Designing an antibody Fv against MutT

This site on the 8-oxo-dGTP pyrophosphatase MutT, a NUDIX enzyme from the Rhizobium/Agrobacterium group, poses a problem of mixed charge. Acidic and basic side chains crowd its loops and strands, and a binder has to make up for the water it strips from them. Every structure and binding effect here is computed rather than measured, and may be mistaken.

Target: MEVLLITSRETGRWIIPKGWPIAKLAPHQVAEREAWEEAGVKGKAKKRPFGFYTYIKTRANGERVPSVVQVHLLKAREIDEKFPEEKQRSSRWLPPLEAAVLVREPELKSLLGKVEKTVMKPPKA

Starting Fv: VH: QVQLVQSGAEVKKPGASVKVSCKAFGYDFLDFAIHWVRQAPGQGLEWVGWIRPLNGETNYAQKFQGRVTMTRDTSISTAYMELSRLRSDDTAVYYCARLLSDEIGFGIWGQGTMVTVSS VL: DIQMTQSPSSVSASVGDRVTIACRASESIYKFLNWYQQRPGKAPQLLIYAASNLLSGVPSRFSGSGSGTDFTLTINSLQPEDFATYYCQQNRDYPRTFGGGTKLEIK

Predicted complex (target, then binder):
Amino acid sequence: MEVLLITSRETGRWIIPKGWPIAKLAPHQVAEREAWEEAGVKGKAKKRPFGFYTYIKTRANGERVPSVVQVHLLKAREIDEKFPEEKQRSSRWLPPLEAAVLVREPELKSLLGKVEKTVMKPPKA
Amino acid sequence: QVQLVQSGAEVKKPGASVKVSCKAFGYDFLDFAIHWVRQAPGQGLEWVGWIRPLNGETNYAQKFQGRVTMTRDTSISTAYMELSRLRSDDTAVYYCARLLSDEIGFGIWGQGTMVTVSS
Amino acid sequence: DIQMTQSPSSVSASVGDRVTIACRASESIYKFLNWYQQRPGKAPQLLIYAASNLLSGVPSRFSGSGSGTDFTLTINSLQPEDFATYYCQQNRDYPRTFGGGTKLEIK
């Protein structure tokens, strides 16, 4: 079983795809859209949140704010070759425990460590 | 409060090297890449490359590959750009810049460092 | 490299005029297009990101539009402080590339 990480555009840190709420979309639908826009991944996200983590975000006006990310599990069904951010980010498929080593946020490390236990799902497909 | 402060103007002869510094204030230096952009007198803007302070990784425009070296010293929150084998068409103002966030463009710029290459 | 073609190279206008500046990319950059204002002797200042989003503090007389390859910056009711050079810049791919600039001069 593997999970997908992408690099942030500016720091090169390993993160999961994420985005802000979008009007008229449920949180899991936002996760689906961000997975495609940032990593070319199409699939179905579970409606029930998997968990939460926090990080510090710099807003458009330069303000630094703590932000809470609601996390949804998404089963990857298709990977597109061309997508909006294809040339700006690297990506890696990794076993969850290896992915947990690479991400920076303590709560996200913990969530990644729980993926196989919680999901009990076959890897990729 | 977030700012980038650059070293002073330099005058160099052709064939020499120049090293420009860019000190970051008001944020965690490791959180953002430092980009370098230059502008020849009366001309437009040209992206030179970036350095990621976290790990020292760099990305240079092809035009500068082999002549530019970007480094950083994380203990003093400072990035450096060194350009070697200078020629007269390297005369420009060199800016360091940072994205405001990864979704937004260059919102934070240094004041610029004029580098003049003349014989 | 993605080439950014900006037109016109200069424009002469009066206070109160409406000015439109065009920027074209050599290939699709989706909406990854920024606009900057640069006053003489100063660093560029970001005005618009993602083609159409005004940065906080930028006057509402500025607007951006477009996607794909063709983009515009519009200044409605030109003010004295708007006389500067304007650059578009794509952030879809590396190297980051800028348009050649449009110098806006008072008539």

Numbering runs sequentially along each chain. Antibody residues are marked heavy or light; all others are the target's. Each design is compared with the parent, the best design so far.

Heavy F32->W + A33->V + R98->F sends computed binding sharply down. In the parent's CDR-H1, heavy F32 rests on target T58 and heavy A33 pairs backbones with E10, while heavy R98 has no steady partner. The variant has no reliable pose, so crowding by larger side chains is only a guess.

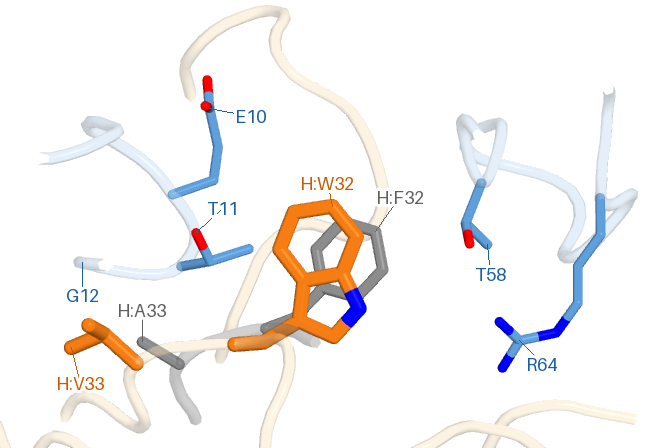
Heavy F32->W + A33->V near target E10 and T58, with old side chains gray, new ones orange and target residues blue. These views use one predicted model apiece and draw its polar contacts as dashes; only those that persist from model to model count as bonds in the text.

Heavy D31->S is predicted to weaken binding. The aspartate forms salt bridges with target R13 and R64, and without it the complex cannot be placed with confidence. A neutral hydroxyl is probably a poor substitute beside two arginines.

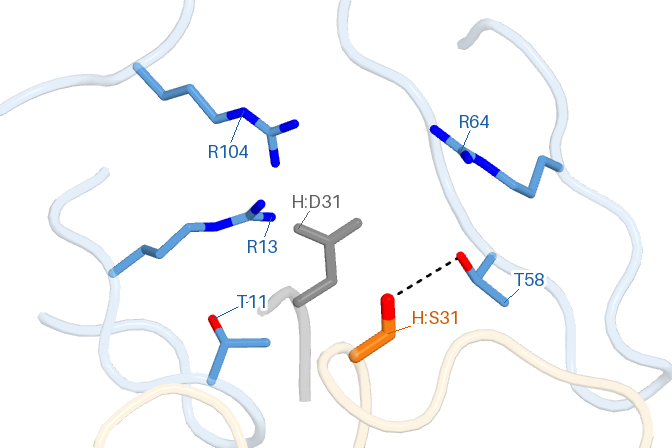
Heavy D31->S near target R13, T58 and R64.

Heavy E103->K, in CDR-H3, comes out ahead in the prediction and is carried forward. The glutamate only grazes target R9 and W20, whereas lysine lies along R9 and forms salt bridges with E34, E38 and E85. Matching that acidic cluster apparently outweighs the nearby positive R89 and a lost backbone hydrogen bond from heavy D102 to R9.

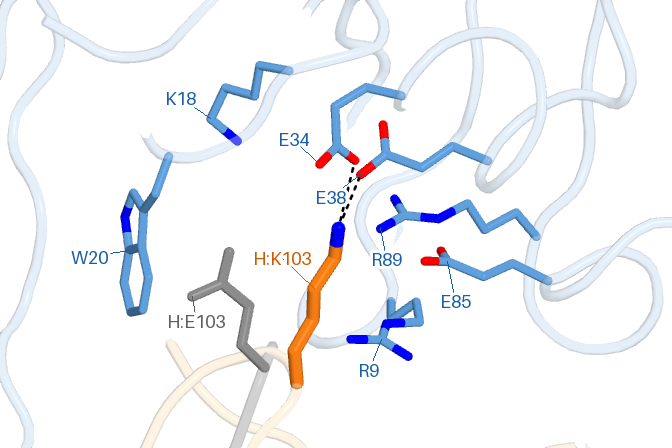
Heavy E103->K among target R9, E34, E38, E85 and R89.

With heavy L99->N, computed binding goes up, and the edit stays. Leucine sets a hydrocarbon against target E10. Asparagine keeps the contact and adds a hydrogen bond, which should suit a carboxylate better.

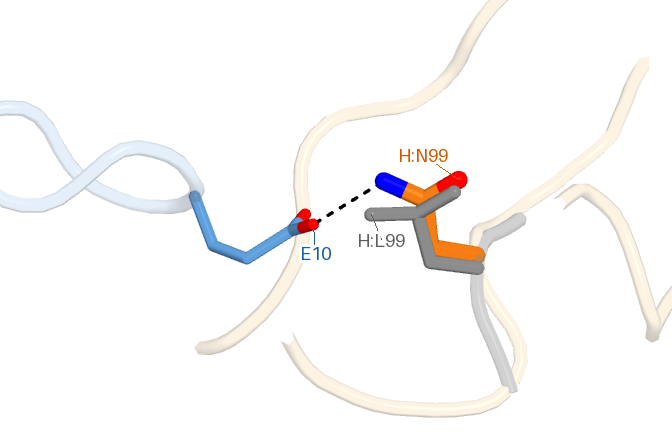
Heavy L99->N beside target E10.

Light F32->N, in CDR-L1, leaves predicted binding about level, so the parent stands. Ring packing on target P84 gives way to a hydrogen bond with its backbone, and light Y30 picks up W36. The trade seems even.

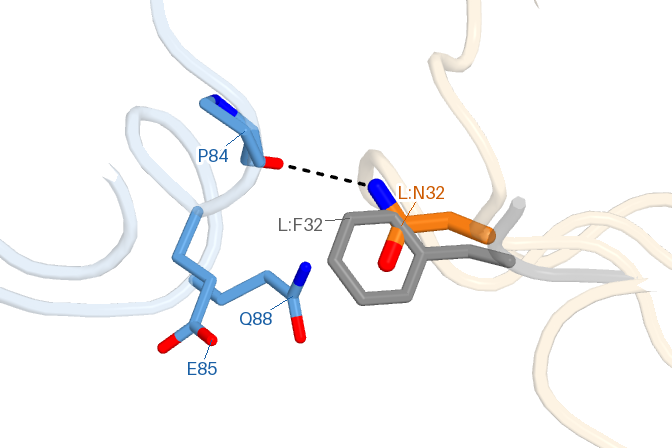
Light F32->N near target P84, E85 and Q88.

Heavy Y27->H + light Y30->W is disfavored by the calculation. Histidine reaches target R64 where tyrosine only brushes G62, and tryptophan adds W36 to the packing on F83 and P84. Other contacts appear too, but heavy D28 and heavy D31 both lose their salt bridges to R64, which may cost more than the gains repay.

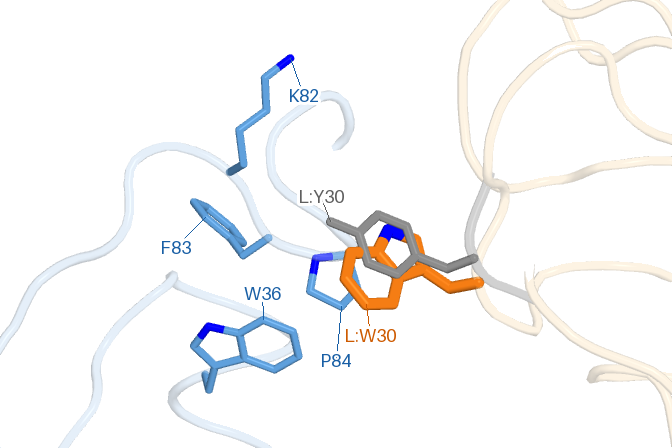
Light Y30->W near target W36, F83 and P84.

Heavy R52->D + L100->W + K103->A falls far behind in the prediction. In the parent, heavy R52 of CDR-H2 hydrogen-bonds to the R9 backbone and covers T11 and G12, heavy L100 touches A60, and heavy K103 holds the acidic cluster. Removing both cations is a plausible cause, but no dependable pose emerges and the edits cannot be separated.

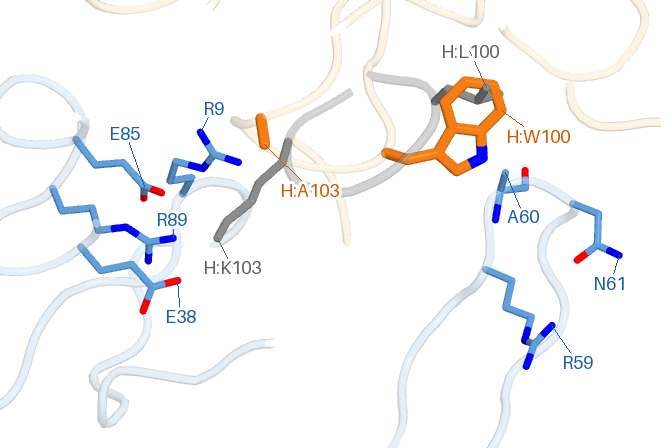
Heavy K103->A + L100->W laid onto the parent's pose, near target E38, A60 and E85.

Heavy D102->Q makes little difference to computed binding and is not kept. The aspartate pairs with target R9 but sits close to the negative E10; glutamine simply leans on E10. An attraction and a repulsion presumably vanish together.

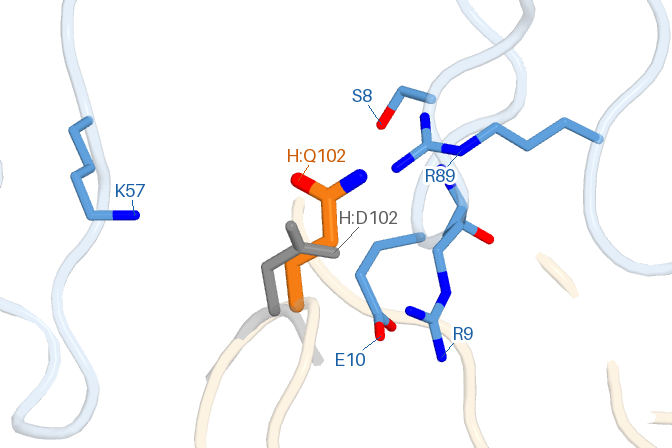
Heavy D102->Q near target R9 and E10.

Heavy L54->E + R98->Y + N99->K is predicted to weaken binding greatly. The parent has heavy L54 against target R13, heavy R98 hydrogen-bonded to the A60 backbone, and heavy N99 to E10. The new charges look complementary on paper, yet the variant finds no convincing pose, and the cause remains open.

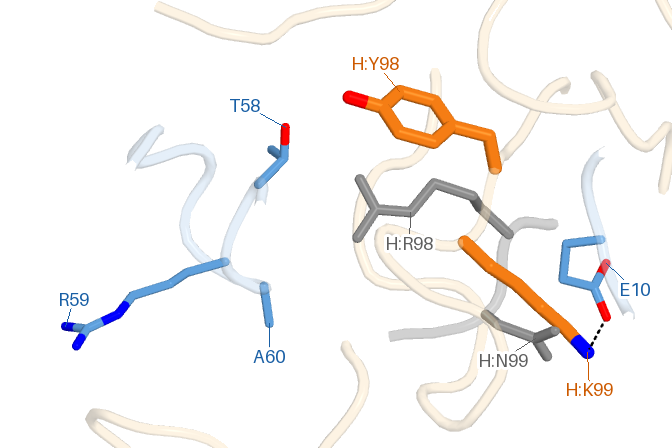
Heavy N99->K + R98->Y near target E10, R59 and A60.

Computed binding goes down with heavy Y27->S. Tyrosine hardly reaches target G62, and serine holds no lasting contact. Elsewhere, heavy V2 loses N61, heavy D31 its packing on T58, and heavy R98 its bond to A60. Since the histidine design also disturbs its neighbors, the tyrosine may brace CDR-H1.

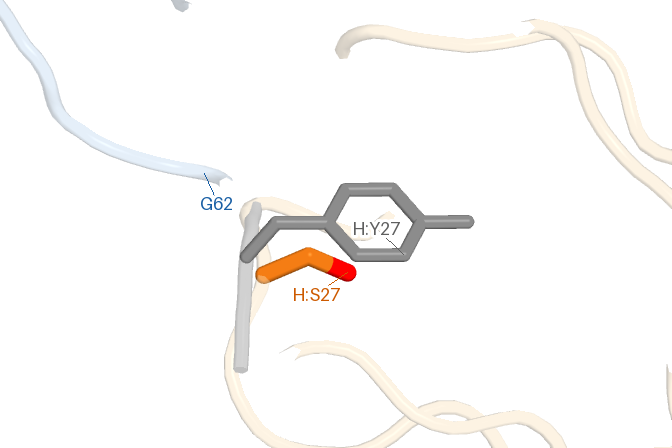
Heavy Y27->S near target G62.

Heavy L100->Y + S101->E is favored by the calculation and becomes the parent. Tyrosine sits on target A60 just as leucine does. Where serine merely skims K57, glutamate lies against R59 and A60, forming a salt bridge with the arginine and a hydrogen bond to the A60 backbone, which heavy R98 releases. The contacts point to the glutamate, though neither edit is tested alone.

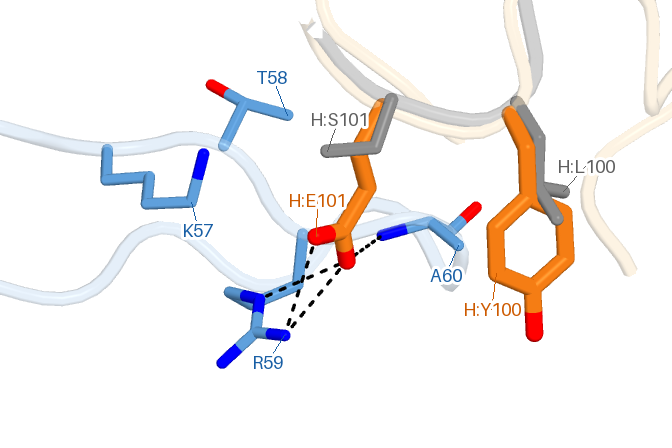
Heavy L100->Y + S101->E near target K57, R59 and A60.

Heavy F32->Y comes out behind in the prediction. Phenylalanine lies against target E10 and T58; tyrosine keeps E10 but exchanges the T58 packing for a hydrogen bond to its backbone. Heavy E101 also loses its packing on R59, suggesting that the hydroxyl upsets a close fit.

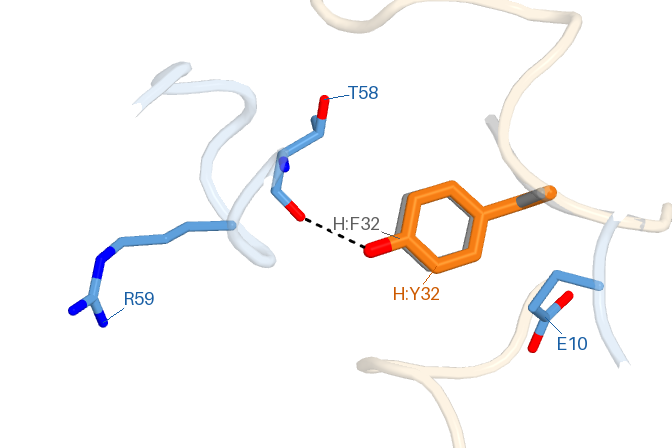
Heavy F32->Y near target E10, T58 and R59.

Light R92->Y, in CDR-L3, is about neutral in the calculation, and the parent is retained. Arginine bonds to the backbones of target F83 and P84 and pairs with E86, but lies near the positive K87. Tyrosine rests on K87 instead, perhaps relieving enough repulsion to offset the lost bonds.

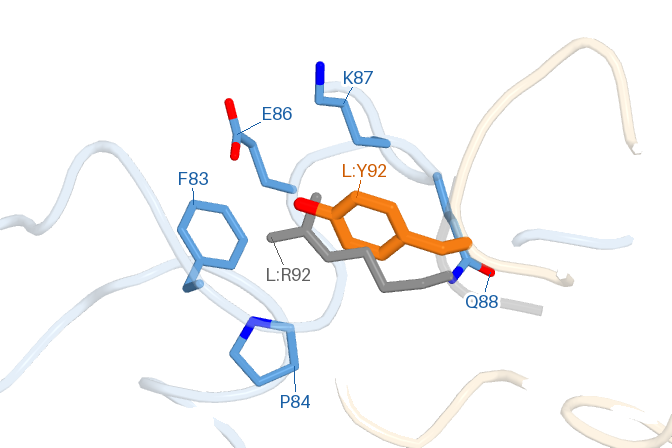
Light R92->Y near target P84, E86 and K87.

Heavy A33->G + heavy E101->S + light Y94->R lowers computed binding. Glycine keeps a hydrogen bond to target E10 but loses the backbone pairing, serine gives up R59 and A60, and arginine finds no steady partner where tyrosine grazes K87 and Q88. Either heavy-chain loss could account for the drop.

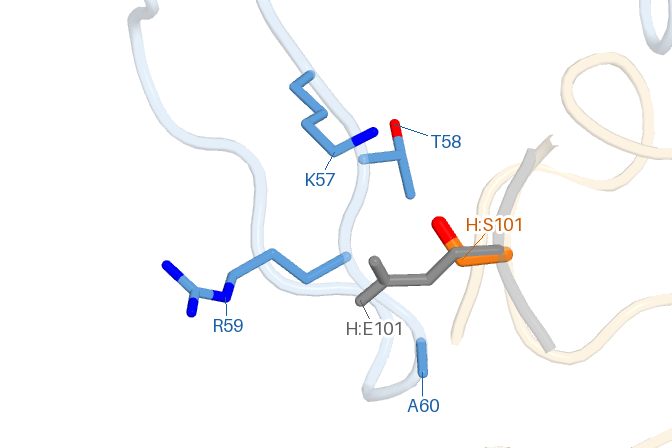
Heavy E101->S near target R59 and A60.

Light F32->Y + R92->M + D93->Q roughly ties with the parent in the prediction and is set aside. Tyrosine adds a hydrogen bond to target E85, while methionine and glutamine lie against P84 and K87 at the price of salt bridges to E86 and K87. Those ion pairs appear replaceable.

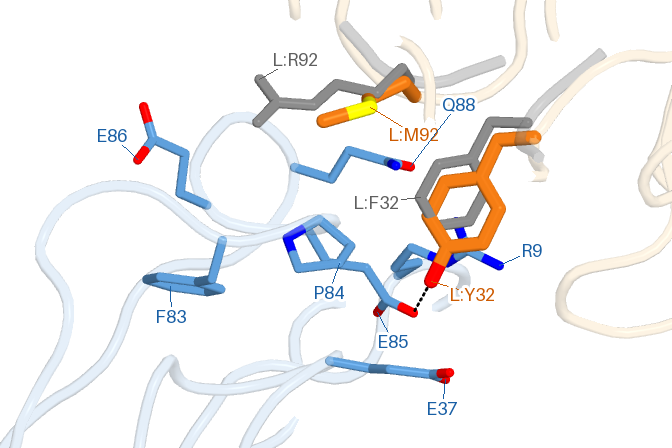
Light R92->M + F32->Y near target P84, E85 and E86.

With light N91->S, computed binding is essentially unchanged, and asparagine stays. Both residues bond to target Q88 through their own backbone, which probably explains the indifference to side chain.

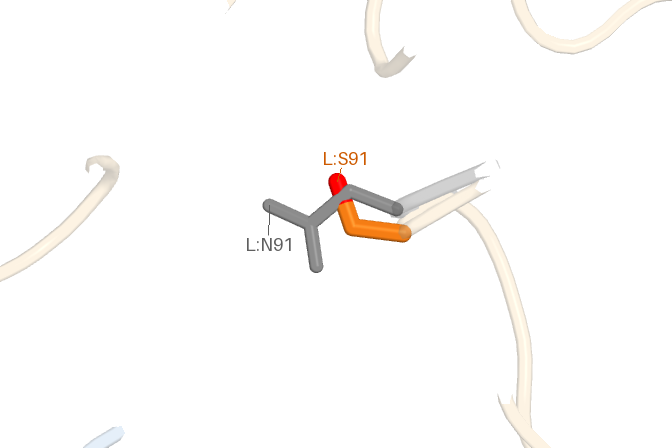
Light N91->S, with no target residue close enough to draw.

Heavy F106->L + light F32->L + light R92->Y is predicted to strengthen binding and is adopted. Neither residue at heavy 106 steadily touches the target. Light L32 keeps P84 but lets go of E85. Light Y92 rests on P84 and K87, with a hydrogen bond to E86 replacing the salt bridge, and light Y30 gains a bond to the F83 backbone. Since light R92->Y alone is neutral, the gain seems to need one or both leucines, though the contacts do not show why.

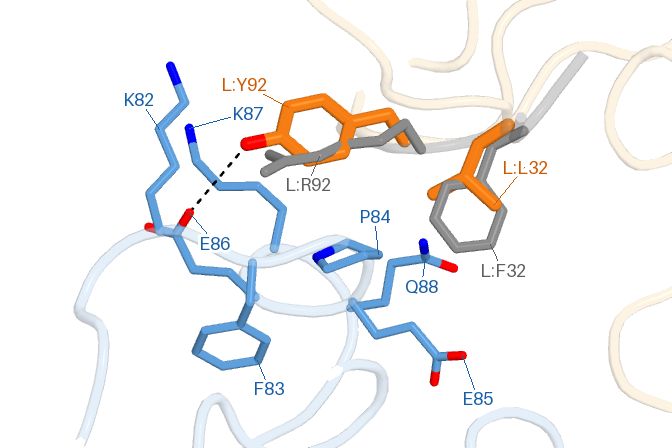
Light R92->Y + F32->L near target F83, P84, E86 and K87.

This design is the best overall, far ahead of the start in predicted binding, and its modelled interface is confident. It carries heavy L99->N + L100->Y + S101->E + E103->K + F106->L and light F32->L + R92->Y.

Final Fv: VH: QVQLVQSGAEVKKPGASVKVSCKAFGYDFLDFAIHWVRQAPGQGLEWVGWIRPLNGETNYAQKFQGRVTMTRDTSISTAYMELSRLRSDDTAVYYCARNYEDKIGLGIWGQGTMVTVSS VL: DIQMTQSPSSVSASVGDRVTIACRASESIYKLLNWYQQRPGKAPQLLIYAASNLLSGVPSRFSGSGSGTDFTLTINSLQPEDFATYYCQQNYDYPRTFGGGTKLEIK

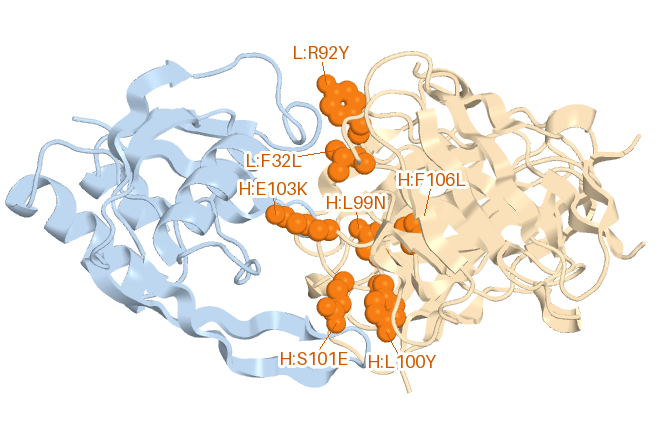
The final complex, with the target pale blue, the binder pale orange and side chains that differ from the start as orange spheres.

The predictions favor a heavy chain that matches charge patch by patch: lysine at heavy 103 for target E34, E38 and E85, aspartate at heavy 31 for R64, and probably glutamate at heavy 101 for R59. Around E10 they favor a neutral hydrogen-bonding amide at heavy 99, phenylalanine at heavy 32 and the backbone pairing of heavy A33, with heavy R52 holding the neighboring target backbone. The light chain is more permissive, and packing plus hydrogen bonds along F83 to Q88 can stand in for its salt bridges.

The calculation argues against replacing heavy Y27, adding a hydroxyl to heavy F32, or trading the R64 salt bridges for extra packing. The largest predicted losses come from combined heavy-chain edits that remove an arginine, heavy R52 or heavy R98, while introducing a bulky aromatic, though no single edit can take the blame.